Biochemist: We have a DUF2493 domain-containing protein as the target and an antibody Fv as the binder. H: marks the heavy chain and L: the light chain, and numbering runs sequentially along each chain.
Target sequence: MKLGVVGSRGFTDYQLFEKHLKATIEHYGITCLVSGGAAGPDKMAERFAKENDIPIIIHEAEWEIYGLSAGFRRNKLIWADSDMILAFWDGESKGTRHTIENYKGKLFVLAVDTDQEEW
Starting binder, heavy and light chains: VH: QVQLQESGPGLVKPSQTLSLSCTVSGGSSTTGIIFWSWIRQYPGKGLEWIGYITRGDSTFYNPSLKSRITISQHTSENQFSLKLNSVTVADTAVYYCARVTYDEDSGSAYFIWGQGTMVTVSS VL: QSVLTQPPSASGSPGQSVTISCTGTSSNIGGGSTVSWYQHHPGKAPKLIISEDDKRASGVPDRFSGSKSGNTASLTVSGLQAEDEAEYYCSSVDINGEIVFGGGTKLTVL

Predicted structure:
């Protein structure tokens, strides 16, 4: 079972991230993570996978091939590859909202605070 | 704060190649994906996207202009350029360079524009 | 021809509100692409007003607001002031990675 991990780029609390990710993995029997290679939860999932020896699939955006549509294309690949998605969302970010509104599979949304250097 | 400034001739004869450069100064921005774009505005009319270039030198052109456009970047000089071949009076416009920032978190693109330079194609 | 449709003009008296529409298709706005809005005073560089459908750029007064629903984005200018008289353009990105613009709206403050 493959778990897609998405979320607000400004979310930086790895301890909270790790707590929820571990719980989700154990509860649903997750065997592989799916990441988009973006900052925030995507990179935290990659760190977690490396530290815990969990398989991970990374769909990076191909800016040199698809230009400004590369992010949209990457998101669709994540959705197609994921059996379920765990989203860490500050309630504001539009990229994470796009996944929340358009992913048709099993989706879990955790409300988080984002930590920006300046507000 | 990033600033962009177009330079090049204001008058070009029909059938010649229009060559413009854009000098980028100031500001550091790095949270988004950056593309360098050319846009033009016809006299009394709207905007037309010409093309953009990625940091890896991949180019994306407006299909209606693609056969005549070359966009290049000269990163060591903080510059990028436009060549438009075989110009006609229909290419008379204000030409803008712009930095395009794509924010992966929002999935949005937005522009910071140069001042614009008027190019007239006339005999 | 502009890919995004805007009314060619809009007007209001000082202190009133005006809303400018920007309508696309499923290949751009309707497919989930966000909209940005630019204010253009003649002789100056176009200025970013709204990004991400509804996020004001730094230094932009809160009387400017944006929204999006379906294929249509809207820019609302409340409390109109004489300085708001300008051309307004919407922009988005289509599924092919091409930048698309609206035809522009000339806002007149009466």
């Amino acid at each position: 079972m493959k778990l897609g991990v998405v979320g607000s780029r400004g979310f930086t609390d790895y301890q909270l991230f790790e707590k929820h990710l571990k719980a989700t993995i154990e509860h649903y029997g997750i065997t592989c993570l799916v990441s988009g290679g973006a900052a925030g939860p995507d990179k935290m999932a990659e760190r977690f996978a490396k530290e815990n020896d969990i398989p991970i699939i990374i769909h990076e955006a191909e800016w040199e091939i698809y230009g400004l549509s590369a992010g949209f294309r990457r998101n669709k690949l994540i959705w197609a590859d994921s059996d379920m998605i765990l989203a860490f969302w500050d309630g504001e970010s539009k990229g994470t909202r796009h996944t929340i509104e358009n992913y048709k599979g099993k989706l879990f949304v955790l409300a988080v605070d984002t930590d920006q250097e300046e507000w | 704060q990033v600033q962009l400034q177009e330079s090049g001739p204001g008058l070009v004869k029909p059938s010649q190649t229009l060559s413009l450069s854009c000098t980028v100064s100031g500001g550091s921005s790095t949270t988004g994906i950056i593309f360098w774009s050319w846009i033009r505005q016809y006299p009394g009319k709207g905007l037309e996207w010409i093309g953009y270039i990625t940091r890896g030198d991949s180019t994306f052109y407006n299909p209606s202009l693609k056969s005549r456009i070359t966009i290049s970047q000269h990163t060591s000089e903080n510059q990028f350029s436009l060549k438009l071949n075989s110009v006609t009076v229909a290419d008379t416009a204000v030409y803008y360079c712009a930095r395009v920032t794509y924010d992966e978190d929002s999935g949005s693109a937005y522009f910071i524009w140069g001042q614009g330079t008027m190019v007239t194609v006339s005999s | 021809q502009s890919v995004l449709t805007q009314p060619p003009s809009a007007s209001g008296s000082p202190g009133q509100s005006v809303t400018i529409s920007c309508t696309g298709t499923s290949s751009n706005i309707g497919g989930g692409s966000t909209v940005s809005w630019y204010q253009h005073h003649p002789g100056k560089a176009p200025k970013l007003i709204i990004s991400e459908d509804d996020k004001r750029a730094s230094g932009v007064p809160d009387r400017f607001s944006g929204s999006k629903s379906g294929n249509t984005a809207s820019l609302t200018v409340s409390g109109l002031q004489a300085e708001d008289e300008a051309e307004y353009y919407c922009s988005s990105v289509d599924i092919n990675g091409e930048i698309v613009f609206g035809g522009g709206t000339k806002l007149t403050v009466l």
Where does the binder sit?

Structural biologist: On a patch centered on the target's Trp63 to Leu68, where a helix runs into a loop. The target's Arg9, Arg74, Lys94 and Gly95 lie around it. H:Ile33, H:Phe35, H:Tyr52, H:Phe60 and H:Tyr102 cover the greasy middle, H:Thr54 and H:Ser58 hydrogen-bond at Glu64, and H:Glu104 and L:Asp54 form salt bridges with Arg74 and Lys94. Nobody has made or tested any of these binders: structures and binding effects alike are computed.

Biochemist: The first trial is H:p.Asp57Glu, in CDR-H2. What does the longer acid do?

Structural biologist: H:p.Asp57Glu is predicted to be tolerated, ranking level with the start, which remains the best design so far. Asp57 only grazes the target's Glu64, and Glu57 does the same. The negative charge is unchanged, which probably explains why so little happens.

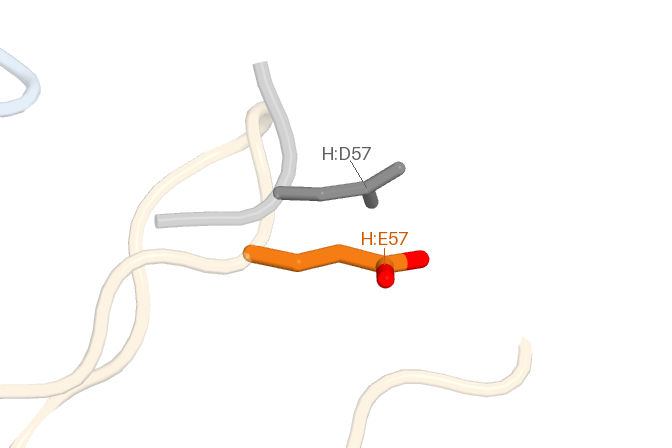
H:p.Asp57Glu, with the old side chain gray and the new one orange; target residues would be blue, but none is close enough to be drawn. In every panel, a dashed line is a polar contact in that particular model; only those that persist from model to model count as bonds in the text.

Biochemist: Next, on that same starting design, H:p.Phe35Leu in CDR-H1. Does the ring matter?

Structural biologist: Computed binding stays about where it was with H:p.Phe35Leu, so the replacement is not carried forward. Phe35 lies against the target's Trp63, Gly67 and Leu68, while Leu35 keeps only Leu68. A smaller nonpolar side chain may be enough here, since it still covers that leucine.

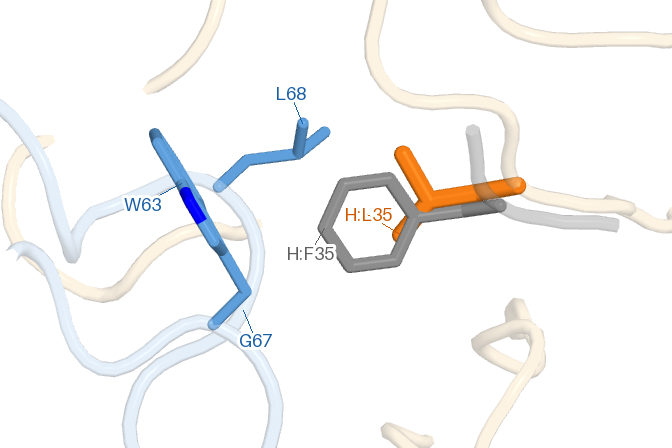
H:p.Phe35Leu beside the target's Trp63, Gly67 and Leu68.

Biochemist: Then H:p.Tyr52Arg, in CDR-H2, again on the starting design?

Structural biologist: H:p.Tyr52Arg is computed to be strongly unfavorable, and the starting design stands. Tyr52 rests on the target's Gly67 and Leu68, and its side chain hydrogen-bonds to the backbone of Leu68. With Arg52 the model cannot place the binder reliably, so its new contacts can't be read. A likely reason is that a charged, non-aromatic chain is a poor substitute on this nonpolar surface.

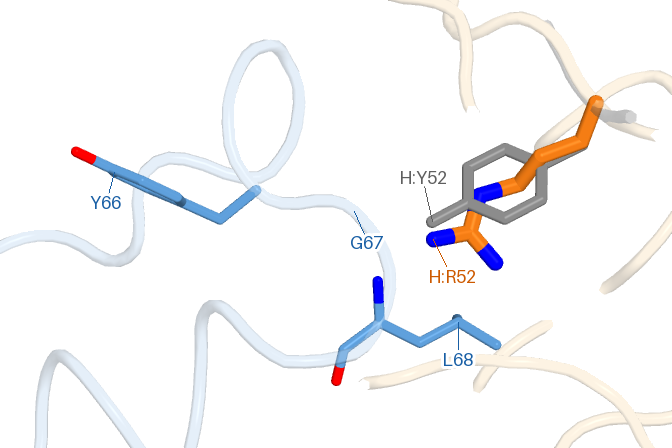
H:p.Tyr52Arg beside the target's Tyr66, Gly67 and Leu68.

Biochemist: Over to the light chain: L:p.Gly97Val, in CDR-L3, on the starting design.

Structural biologist: L:p.Gly97Val ranks worse and is dropped. Gly97 has faint contact with the target's Tyr66, Leu68 and Ser69; Val97 has no lasting contact. Yet the neighboring L:Glu98 gains side-chain hydrogen bonds to the backbone of Leu68 and Ser69, so the contacts alone don't explain the loss.

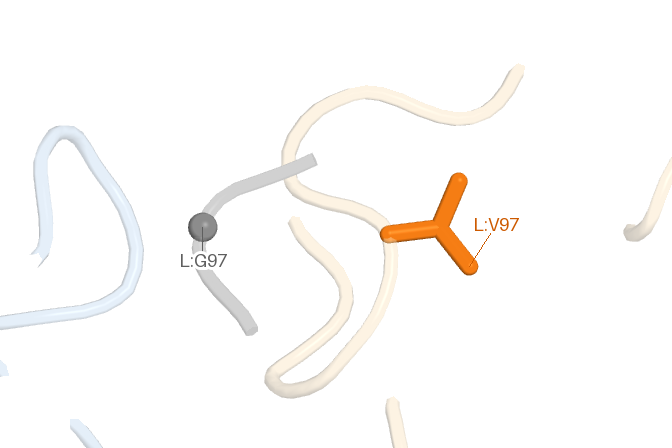
L:p.Gly97Val, with the earlier binder laid onto the new pose; no target residue is close enough to be drawn.

Biochemist: Now three replacements at once on the starting design: H:p.Thr54Ile in CDR-H2, H:p.Asp103His in CDR-H3 and L:p.Gly97Pro in CDR-L3.

Structural biologist: Together, H:p.Thr54Ile, H:p.Asp103His and L:p.Gly97Pro rank far worse, and none is kept. In the starting design, Thr54 hydrogen-bonds to the target's Glu64 and lies against it, Asp103 has no lasting contact, and Gly97 makes only light ones. The new complex is too uncertain to interpret. Ile54 cannot make the threonine's side-chain hydrogen bond, which may contribute, but the trial cannot say which replacement does the harm.

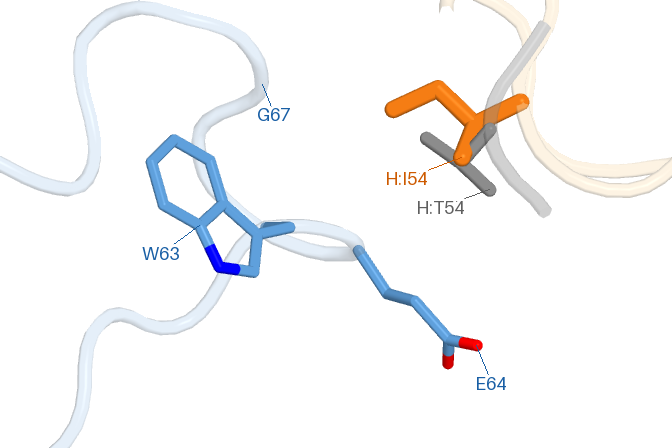
H:p.Thr54Ile beside the target's Trp63, Glu64 and Gly67.

Biochemist: L:p.Ile95Thr is next, in CDR-L3, still on the starting design.

Structural biologist: No real change in rank follows from L:p.Ile95Thr, and the starting design stays in front. Ile95 just reaches the target's Ser69. Thr95 instead makes a hydrogen bond to Arg73 through its own backbone. Ile95 has so little contact to lose that a near-neutral result is unsurprising.

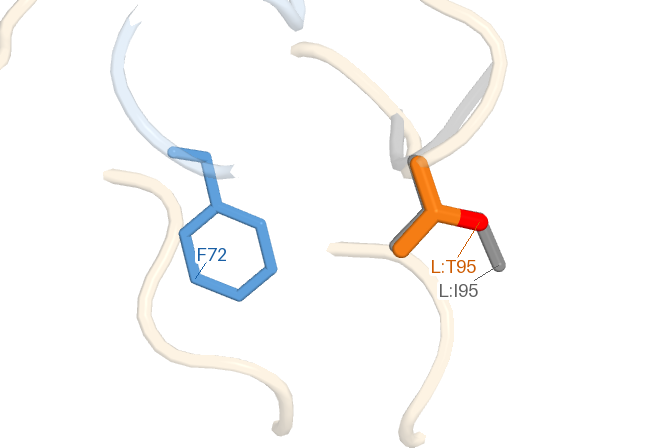
L:p.Ile95Thr beside the target's Phe72.

Biochemist: And its neighbor, L:p.Asn96Ile, on the same design?

Structural biologist: L:p.Asn96Ile is also predicted to be tolerated, with no gain worth carrying forward. Asn96 brushes the target's Ser69; Ile96 brushes Ser69 and Tyr66. Elsewhere, the backbone of L:Glu52 picks up a hydrogen bond to Lys94. Position 96 seems too marginal for its polarity to count for much.

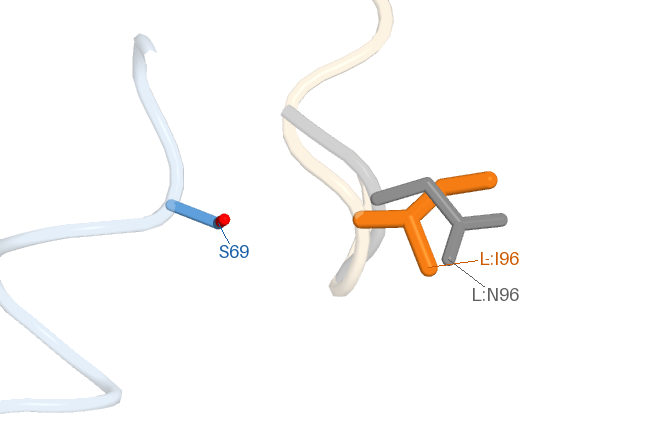
L:p.Asn96Ile beside the target's Ser69.

Biochemist: Back to light-chain position 97, on the starting design, with L:p.Gly97Phe.

Structural biologist: L:p.Gly97Phe ranks better and becomes the best design so far. Where Gly97 has only light contact, Phe97 lies against the target's Leu68, Ser69 and Phe72. The binder also shifts: H:Thr54 and H:Ser58 exchange hydrogen bonds to Glu64's side chain for ones to the backbone of Glu64 and Ile65, and H:Phe35 leaves Trp63. The likely gain is a large aromatic surface against nonpolar neighbors.

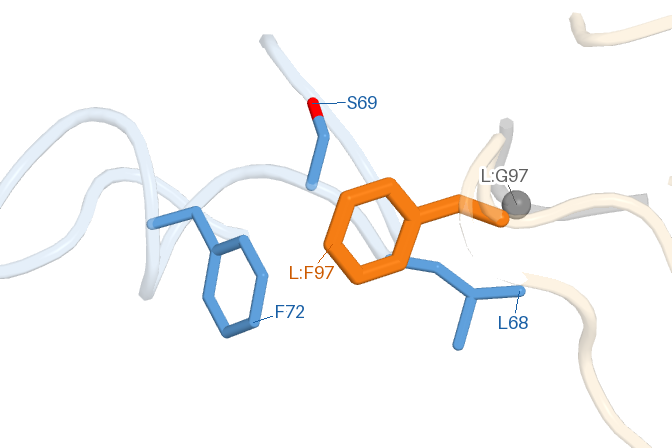
L:p.Gly97Phe beside the target's Leu68, Ser69 and Phe72, with the earlier binder laid onto the new pose.

Biochemist: With Phe97 in place, the next trial is L:p.Phe97Ser.

Structural biologist: L:p.Phe97Ser is inferior by the score, so Phe97 stays. Ser97 hydrogen-bonds to the target's Ser69 and to the backbone of Tyr66 and Ser69, and touches Gly67, but the packing on Leu68 and Phe72 is gone. H:Thr54 and H:Ser58 return to Glu64's side chain. Apparently the added hydrogen bonds do not make up for the lost nonpolar contact.

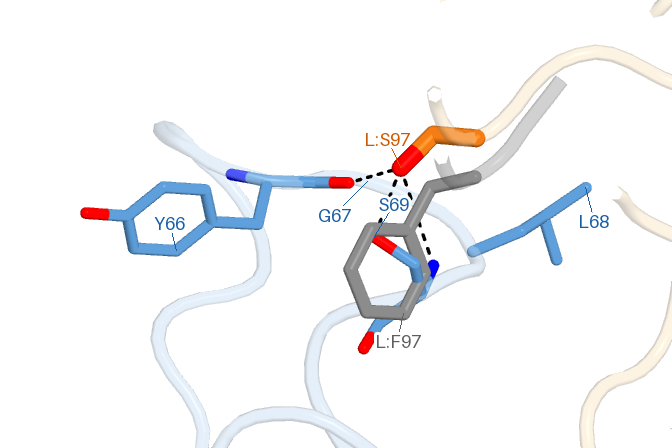
L:p.Phe97Ser beside the target's Tyr66, Gly67, Leu68 and Ser69, with the earlier binder laid onto the new pose.

Biochemist: Three heavy-chain replacements on the Phe97 design: H:p.Phe35Met in CDR-H1, with H:p.Tyr52Leu and H:p.Phe60Leu in CDR-H2.

Structural biologist: As a set, H:p.Phe35Met, H:p.Tyr52Leu and H:p.Phe60Leu are predicted to be severely damaging, and all three are dropped. Met35 keeps Phe35's contacts with the target's Gly67 and Leu68. Leu52, however, loses Tyr52's hydrogen bond and most of its packing there, and Leu60 loses Phe60's contacts with Tyr66 and Gly67. Less aromatic surface may be the cause, though the blame can't be divided among the three.

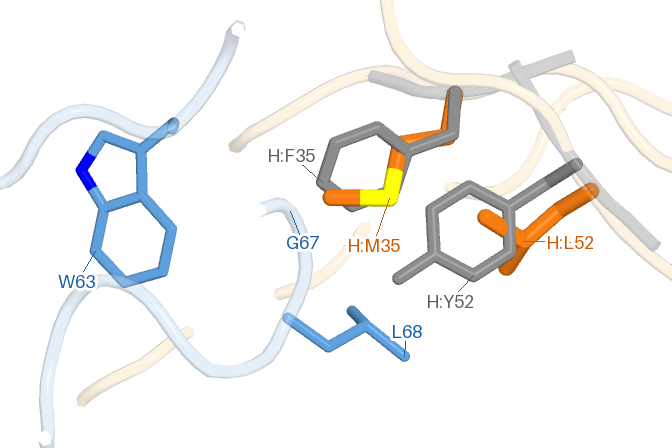
H:p.Phe35Met and H:p.Tyr52Leu beside the target's Trp63, Gly67 and Leu68.

Biochemist: On to CDR-H3, and H:p.Gly107Leu on the Phe97 design.

Structural biologist: Computed binding goes up with H:p.Gly107Leu, which joins L:Phe97 in the best design so far. Gly107 scarcely meets the target's Lys94, whereas Leu107 rests on both Lys94 and Phe72. A backbone hydrogen bond from L:Gly32 to Lys94 disappears. The added nonpolar contact probably outweighs it.

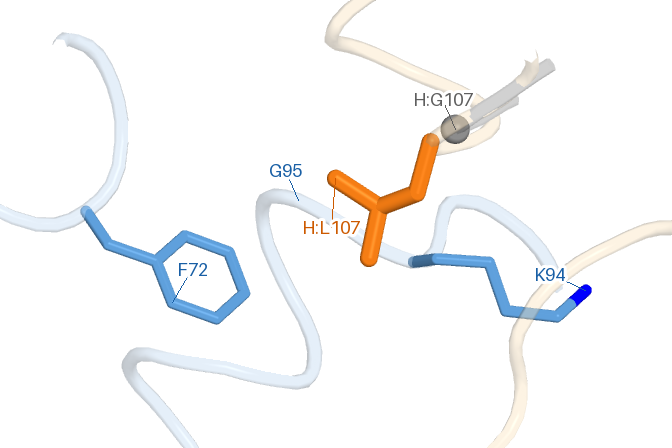
H:p.Gly107Leu beside the target's Phe72, Lys94 and Gly95.

Biochemist: On that design, H:p.Phe60Ile in CDR-H2?

Structural biologist: H:p.Phe60Ile ranks about level, so Phe60 remains. Phe60 lies against the target's Tyr66 and Gly67; Ile60 meets them only lightly, while L:Val93 gains contact with Leu68. Ile60 is still nonpolar, which may be enough at this position.

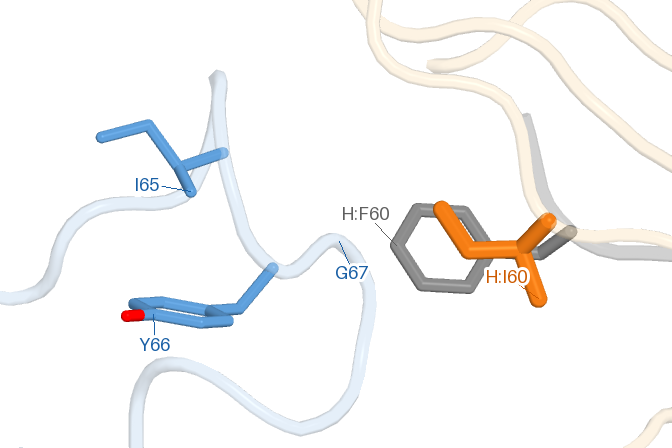
H:p.Phe60Ile beside the target's Ile65, Tyr66 and Gly67.

Biochemist: Another set of three on the same design: H:p.Thr31Ile and H:p.Ile33Val in CDR-H1, and L:p.Gly32Ser in CDR-L1.

Structural biologist: H:p.Thr31Ile, H:p.Ile33Val and L:p.Gly32Ser together are computed to be favorable, and all three are carried forward. Thr31 has no lasting contact, but Ile31 lies against the target's Arg9, while H:Glu104 gives up its own packing there. Val33 stays on Trp63 as Ile33 did, and the faint contact at L:32 moves from Lys94 to His98. Ile31's new contact is the clearest difference, but no trial separates the three.

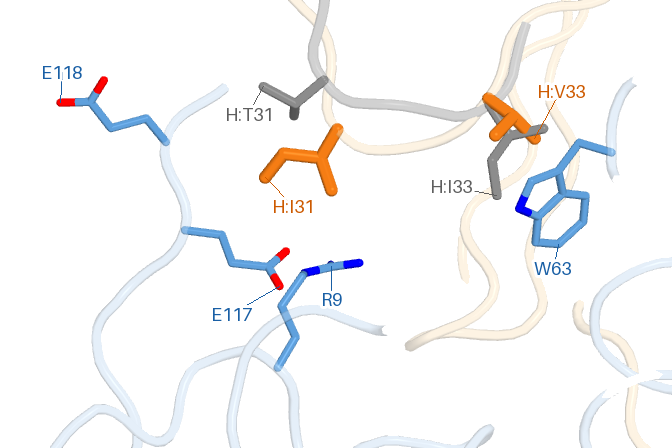
H:p.Thr31Ile and H:p.Ile33Val beside the target's Arg9, Trp63, Glu117 and Glu118, with the earlier binder laid onto the new pose.

Biochemist: With those three included, L:p.Arg56Leu in CDR-L2.

Structural biologist: L:p.Arg56Leu leaves the ranking essentially unchanged and is not adopted. Arg56 only skims the target's Trp119, and Leu56 has no lasting contact. With so little contact there to begin with, losing it probably costs little.

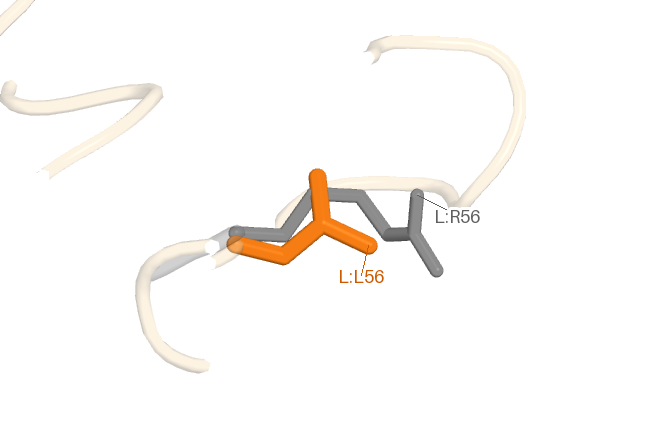
L:p.Arg56Leu, with no target residue close enough to be drawn.

Biochemist: That was the last trial. Which design comes out on top?

Structural biologist: The one with H:Ile31, H:Val33, H:Leu107, L:Ser32 and L:Phe97. It ranks far better than the start, and its predicted interface is confident.
Final binder, heavy and light chains: VH: QVQLQESGPGLVKPSQTLSLSCTVSGGSSTIGVIFWSWIRQYPGKGLEWIGYITRGDSTFYNPSLKSRITISQHTSENQFSLKLNSVTVADTAVYYCARVTYDEDSLSAYFIWGQGTMVTVSS VL: QSVLTQPPSASGSPGQSVTISCTGTSSNIGGSSTVSWYQHHPGKAPKLIISEDDKRASGVPDRFSGSKSGNTASLTVSGLQAEDEAEYYCSSVDINFEIVFGGGTKLTVL

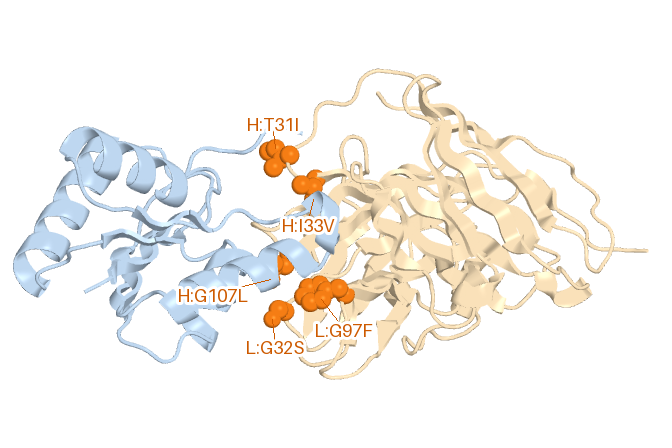
The whole final complex, with the target pale blue, the binder pale orange and the side chains that differ from the start as orange spheres.

Biochemist: So what does this target want from a binder?

Structural biologist: The predictions favor nonpolar, largely aromatic cover over the target's Trp63 to Leu68, reaching Phe72. Tyr at H:52 looks most worth keeping: Arg there ranks far worse, and Leu appears in a set that fails badly. H:35 and H:60 need nonpolar side chains, but not strictly Phe, since Leu35 and Ile60 each hold level alone. At L:97, favor Phe; Val ranks below the original Gly, and Ser below Phe. Leu suits H:107, beside Phe72 and Lys94.

Biochemist: And the polar and charged positions?

Structural biologist: Small hydroxyl side chains at H:54 and H:58 fit the hydrogen bonding around Glu64 and Ile65, though no trial tests either alone. In the final model, acids at H:103 and H:104 pair with the target's Arg9 and Arg74. H:Asp103 and H:Asp105 also sit near Glu117, a like charge, so adding more acid there looks unwise. Ile31, Val33 and L:Ser32 are favored only as a group. H:57, L:56, L:95 and L:96 tolerate the replacements tried, so they offer little leverage. Above all, avoid putting charge at H:52 or giving up nonpolar contact at the center for a few extra hydrogen bonds.